The target is a recombinase family protein from Myxococcota, possibly a single domain of it. Its binding site centres on an exposed strand, flanked by helices and loops bearing hydrophobic patches and arginines.

Target sequence: MNKRPMAETAPMPSQAPAPSQSVPNFDAMPSMLGGSNTMDPVWQRLWLRCQQHDWQSLAFIGSSKRDPDGVLEIAHGMARLASELGQELTVFDARNLGLKDMGRMLAQIQSITSRGKRCIVVLKLVTENATTVPMAQNVDAALLGVFIGETSVIAASRTVDEVGRPKFLGSVVLNASLSR

Starting 64-residue minibinder: MKLSEKENEEILKFLAEFAGVDFEKLKKDYKEEEKKKKKLLIKILFKKDGKGYYEFFTAKNFFL

The predicted pose of the binder on its target:
Amino acid sequence: MNKRPMAETAPMPSQAPAPSQSVPNFDAMPSMLGGSNTMDPVWQRLWLRCQQHDWQSLAFIGSSKRDPDGVLEIAHGMARLASELGQELTVFDARNLGLKDMGRMLAQIQSITSRGKRCIVVLKLVTENATTVPMAQNVDAALLGVFIGETSVIAASRTVDEVGRPKFLGSVVLNASLSR
Amino acid sequence: MKLSEKENEEILKFLAEFAGVDFEKLKKDYKEEEKKKKKLLIKILFKKDGKGYYEFFTAKNFFL
């Protein structure tokens, strides 16, 4: 027995790089983020309540036709708080995710969660992007984003029904008056 | 299009049922918070087994 197999110990590909394409540039955001503080009780309470549930991937699902920044801003606020606590929380902005890219994003999510890390996936109204329902069904949990003054009961109800009521931990309700 | 007051009340009823909280109490508390005329009102509603809860925040108090 003198057969020497080719070493299959080639180095693993570099660990999953930070998902740079999904993180907005905070320096380019409006002055609200320039003045924002992750010590704001809303971020801390949202974080604590979400952490009472066992999830690694969490969808934030908008329920109005407009592309409101509020749900994405909440996701980034949580990511900043997590970073200050020494925890990794990746935000995927999937509001405009196409069907051709869905498989790749799900693989990135699985890579993160298989390493015991967490991520948030921001999705838009189920009728505005065909990928919203399958993305939400392939993550651990969801939050319903509701915008008083813009979200109809029909849109909110359809979102919960199509994604599946058991996925939802609850909702975050915003005042939609900030759109100019 | 901005939704009517009735349509906004309907969404509050949906949220109360969704979270398992008392609708009349939620509506009363929401109207009291809305009277404060804050720039941004954030509510966090989480459901639990048979009982939900909600909390009100305004980002204006902490970022302005």

The binder's first strand paired with the target backbone from Leu169 to Asn175. Its first helix lay across target Val153 and Val160, while its second strand faced target Arg45 and Arg49. Every structure and binding outcome here was computed, not measured.

## Round 1: K43L, F57K

First-strand Lys43 paired with target Val173, and second-strand Phe57 rested on target Val42 and Arg45. With these mutations, the binder was predicted to bind more tightly and became the baseline. Leu43 kept the pairing, while Lys57 formed a salt bridge with target Asp40. Either that charge pair or a greasier neighbour for Val173 could explain the gain.

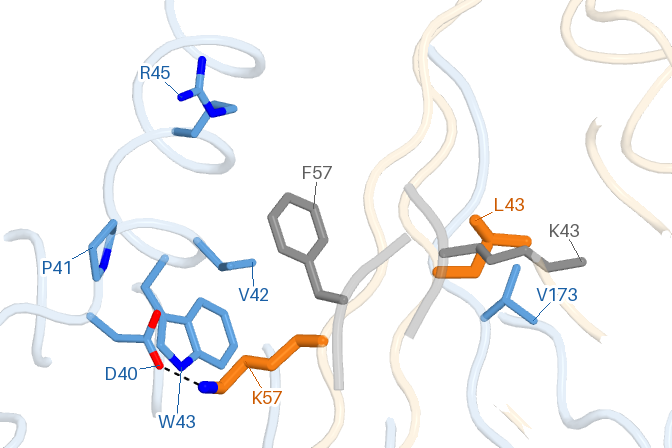
F57K and K43L near target Asp40, Val42 and Val173, with old side chains gray, new ones orange and target residues blue. Each close-up shows one of several predicted models, with close polar atoms joined by dashes; the text follows the consensus of the predictions, so the two can differ.

## Round 2: E10M, F14V, I44N

In the first helix, Glu10 grazed target Val153, and Phe14 covered target Val153, Ala156 and Ser157. First-strand Ile44 touched target Leu46 and Val172. The variant was expected to bind far less avidly than the baseline. Val14 reached only Val153, Met10 added little, and polar Asn44 abandoned both partners, suggesting a cost from lost hydrophobic packing.

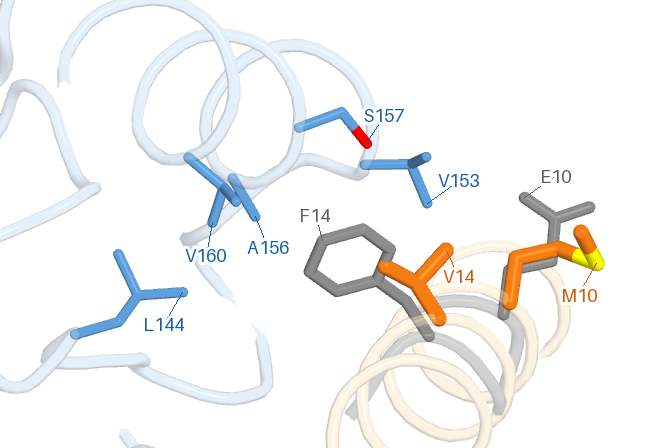
F14V and E10M beside target Val153, Ala156 and Ser157.

## Round 3: F14A, L41Q, E55D

Phe14 covered the target's Val153 patch, first-strand Leu41 skimmed target Asn175 and Leu178, and second-strand Glu55 formed a salt bridge with target Arg45. Against the baseline, the trio lost heavily on predicted binding. Asp55 kept the bridge and Gln41 paired with Asn175, but tiny Ala14 hardly reached Val153. Neighbouring helix contacts also disappeared, so poorer helix packing may be responsible.

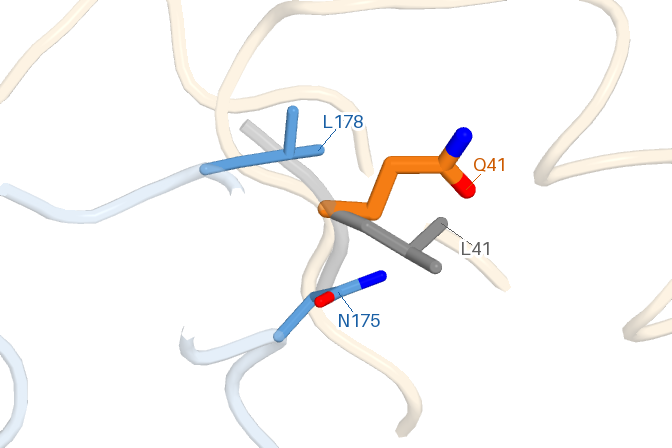
L41Q beside target Asn175 and Leu178.

## Round 4: L12Y, Y53K

First-helix Leu12 brushed target Ile148, and second-strand Tyr53 leaned on target Arg49. This binder was modelled as binding more loosely. Tyr12 settled against Ile148, but Lys53 found no lasting partner and the binder shifted. Arg49 may have repelled the new positive charge.

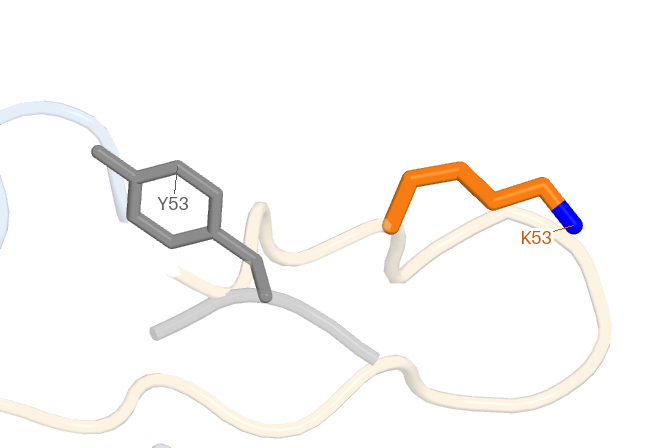
Y53K, with the old binder laid onto the new pose.

## Round 5: L15S, F18H

First-helix Leu15 touched target Val146 and Val173, while nearby Phe18 nestled among target Leu144, Val160, Arg165, Phe168 and Gly170. The variant was expected to bind about as well as the baseline, which stayed. Ser15 made only glancing contacts, but His18 retained Val160, Phe168 and Gly170. New packing by binder Ile11 and Leu45 perhaps compensated.

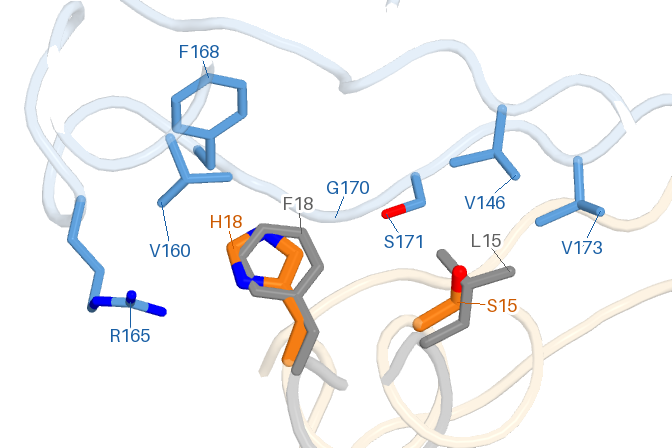
F18H and L15S near target Val146, Val160 and Phe168.

## Round 6: N8Y, L12R, K48N

First-helix Asn8 touched target Ile148 and hydrogen-bonded to the backbone of target Gly149. Leu12 brushed Ile148, and first-strand Lys48 grazed target Gln52 and His53. Predicted binding fell far below the baseline. Tyr8 still touched the loop but lacked the hydrogen bond, a plausible cost, although Arg12 and Asn48 also disengaged.

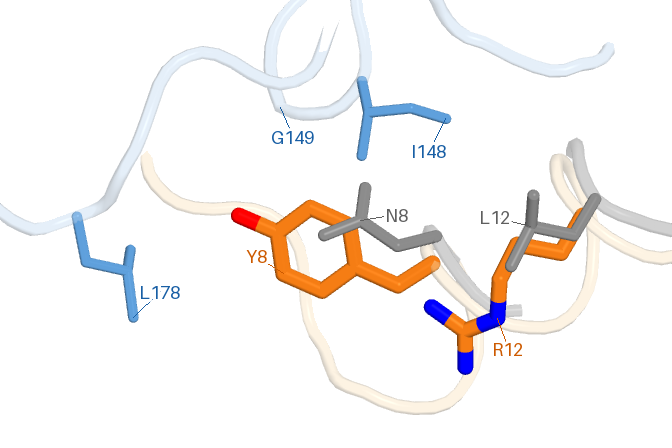
N8Y and L12R near target Ile148 and Gly149.

## Round 7: F14V, K48T

Phe14 spanned target Val153, Ala156 and Ser157, while Lys48 skimmed target Gln52 and His53. The binder was predicted to bind much like the baseline, and was not kept. Thr48 remained peripheral, and Val14 again reached only Val153. That tolerance points toward I44N as the likelier problem in round 2.

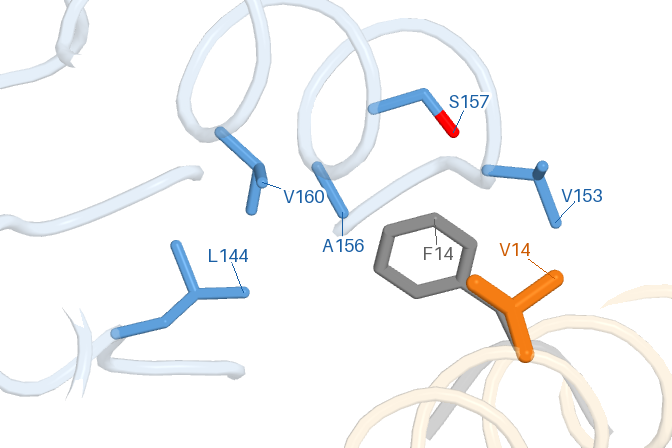
F14V facing target Val153, Ala156 and Ser157.

## Round 8: F18M, Y53L

Phe18 occupied the pocket by target Val160, and Tyr53 lay against target Arg49. The variant was expected to bind about as avidly as the baseline, which stood. Met18 held only target Val160 and Arg165, and Leu53 scarcely met Arg49. Apparently neither aromatic ring was essential.

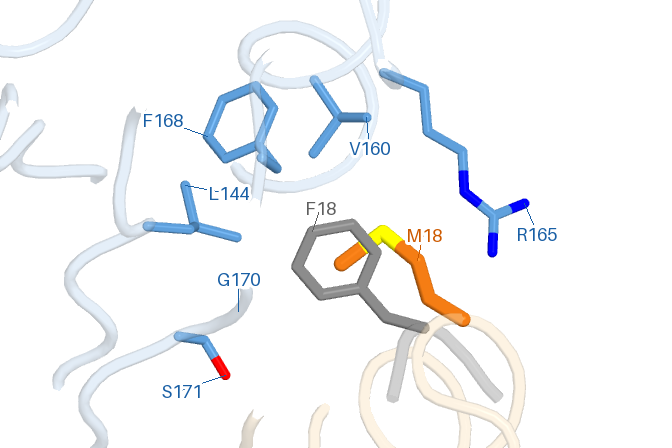
F18M near target Val160, Arg165 and Phe168.

## Round 9: L12A, F18Y, L64Q

Leu12 grazed target Ile148, Phe18 filled its pocket, and the backbone of terminal Leu64 hydrogen-bonded to target Arg80. Against the baseline, these mutations lost badly on computed binding. Ala12 and Gln64 had no stable partners, and Tyr18 kept only target Val160 and Arg165. Its hydroxyl may suit the pocket poorly, but the tolerated Met18 had the same partners, so contacts leave the drop unexplained.

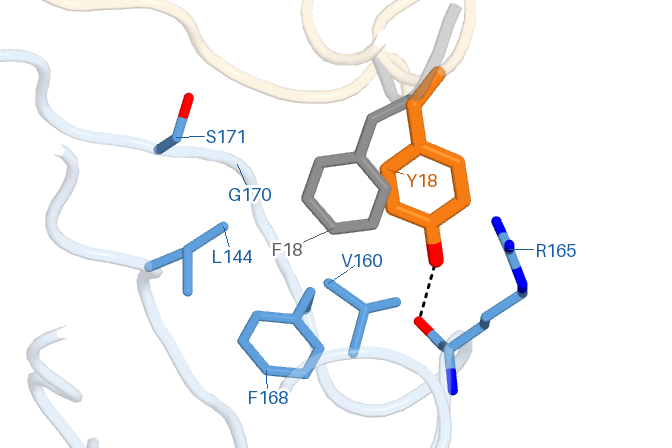
F18Y near target Leu144, Val160 and Arg165.

## Round 10: L15I, E34R, F46L

Leu15 touched target Val146 and Val173, second-helix Glu34 brushed target Asn175, and first-strand Phe46 sat among target Leu46, Arg49, Cys50 and Leu143. Modelled binding was about as tight as before, leaving the baseline unchanged. Ile15 and Arg34 behaved like their predecessors. The binder's new Leu46 lost the ring's packing, perhaps offset by backbone hydrogen bonds to target His53 and Leu169.

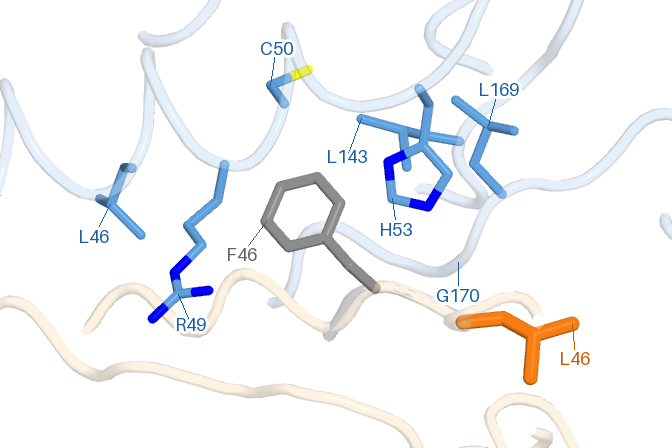
F46L among target Leu46, Arg49, His53 and Leu169.

## Round 11: I11L, F18L, I44Y

First-helix Ile11 touched target Thr151 and Val153, Phe18 filled its pocket, and Ile44 met target Leu46 and Val172. The variant was predicted to bind more avidly and became the new baseline.

Leu11 additionally reached target Val146. Tyr44 kept the isoleucine's partners, added target Arg45 and hydrogen-bonded to the backbone of target Val42. Leu18 retained just target Val160 and Arg165. Tyrosine's combination of a greasy ring and a polar tip plausibly helped, though no mutation was tested alone.

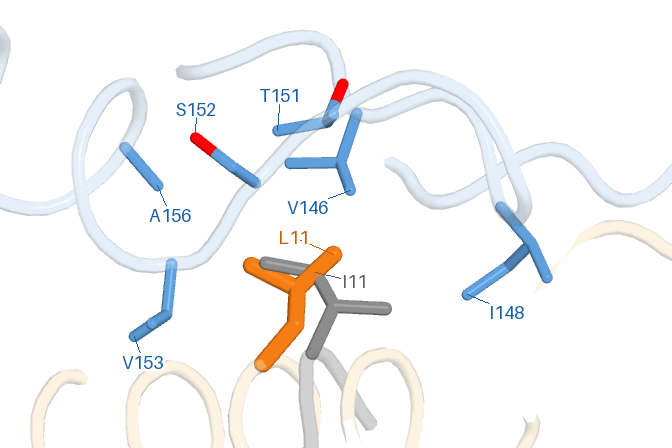
I11L beside target Val146, Thr151 and Val153.

## Round 12: Y30N, I42F, F63E

Second-helix Tyr30 hydrogen-bonded to target Asn175, first-strand Ile42 touched target Trp43, and Phe63 in the tail met target Gly70. The mutations roughly tied the baseline on predicted binding and were dropped. Asn30 and Glu63 let go, but the larger Phe42 reached target Val42, Ile74, Val172 and Leu174, possibly balancing those losses.

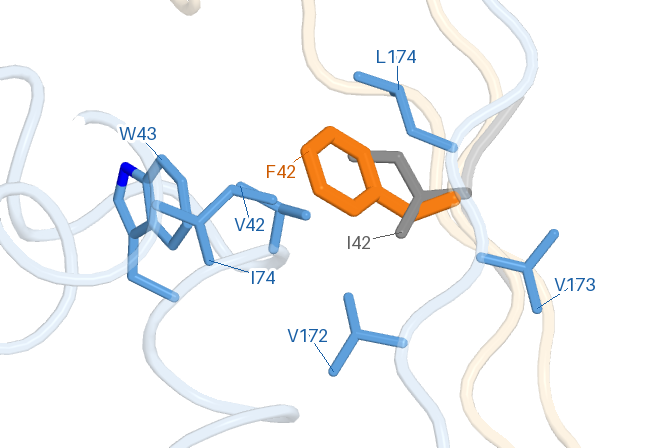
I42F among target Val42, Trp43, Ile74 and Leu174.

## Round 13: L11I, L15K

Leu11 covered target Val146, Thr151 and Val153, and Leu15 also touched Val146. This binder was predicted to bind far more loosely and could not be placed reliably, leaving its contacts unknown. Since Ile11 had served in earlier baselines, the likelier cause was Lys15 bringing charge to a hydrophobic surface that had tolerated neutral serine and isoleucine.

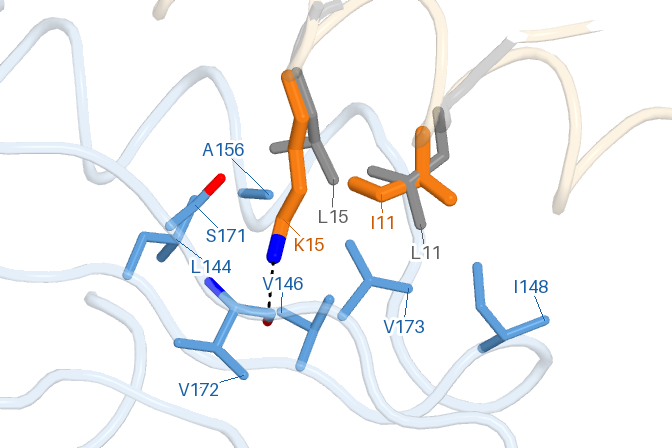
L15K and L11I, shown with target Val146 and Val173.

## Round 14: L40S, F46Y, E55Y

First-strand Leu40 touched target Leu174 and Ala176, Phe46 nestled by target Leu46 and Leu143, and Glu55 formed salt bridges with target Arg45 and Arg49. The variant was expected to bind less avidly than the baseline. Ser40 made only light contact, Tyr46 hydrogen-bonded to Arg49 but left its hydrophobic partners, and Tyr55 touched both arginines without complementing their charge. Any of these could have contributed.

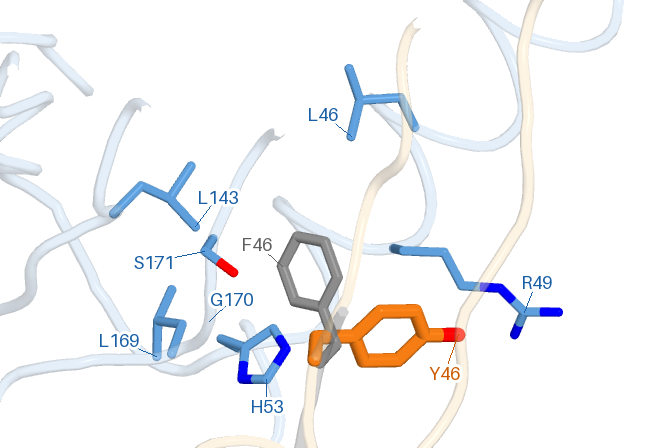
F46Y near target Leu46, Arg49 and His53.

## Round 15: N8L, L18W, K37L

Asn8 hydrogen-bonded to target Gly149, Leu18 touched target Val160 and Arg165, and loop residue Lys37 grazed target Leu178. Against the baseline, the set lost by a wide margin on predicted binding. Leu37 changed little, while bulky Trp18 moved onto target Leu144 and Phe168. Leu8 lacked the hydrogen bond and nearby loop contacts vanished, echoing round 6 and suggesting that Asn8 anchored this end.

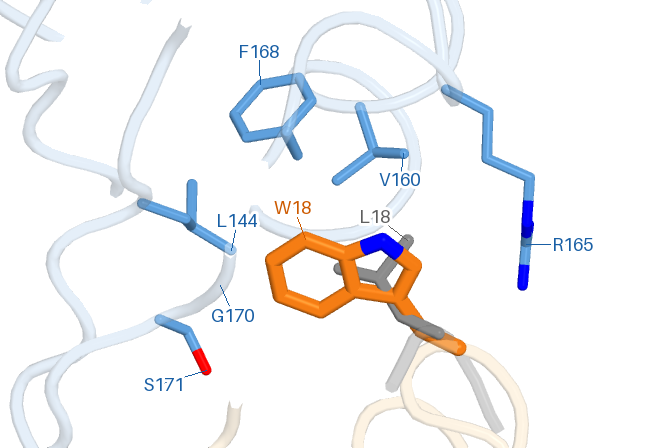
L18W among target Leu144, Val160 and Phe168.

## What the target wants

The best design came from round 11 and carried I11L, F18L, K43L, I44Y and F57K. It was predicted to bind far better than the start, with a confidently modelled interface.

Final sequence: MKLSEKENEELLKFLAELAGVDFEKLKKDYKEEEKKKKKLLILYLFKKDGKGYYEFKTAKNFFL

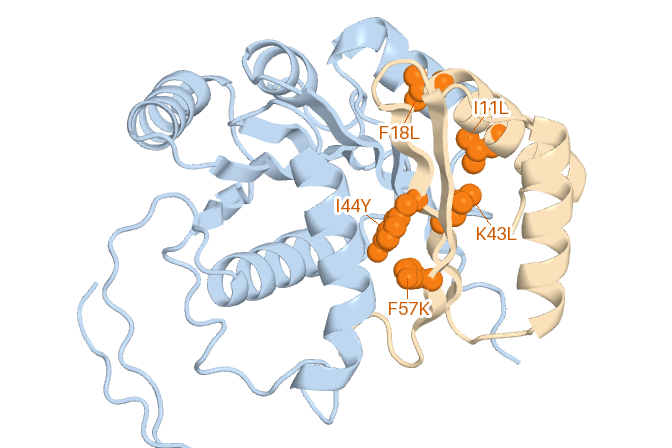
The final complex, with the target pale blue, the binder pale orange and mutated side chains as orange spheres.

Although mutations always came in groups, the predictions favor a consistent layout. Binder positions 41, 43, 45 and 47 pair their backbone with the target strand. Alongside them, the preferred choices are tyrosine at 44, a nonpolar side chain at 46, an acid at 55 facing the target's arginines, and Leu43 together with Lys57.

On the binder's helix, they favor Asn8 for its hydrogen bond and hydrophobic residues at 11, 14, 15 and 18, where leucine suffices at 18. They argue, tentatively, against replacing Asn8, shrinking 14 to alanine, putting lysine at 15 or 53, enlarging 18 to tyrosine or tryptophan, and placing a small polar residue at 44.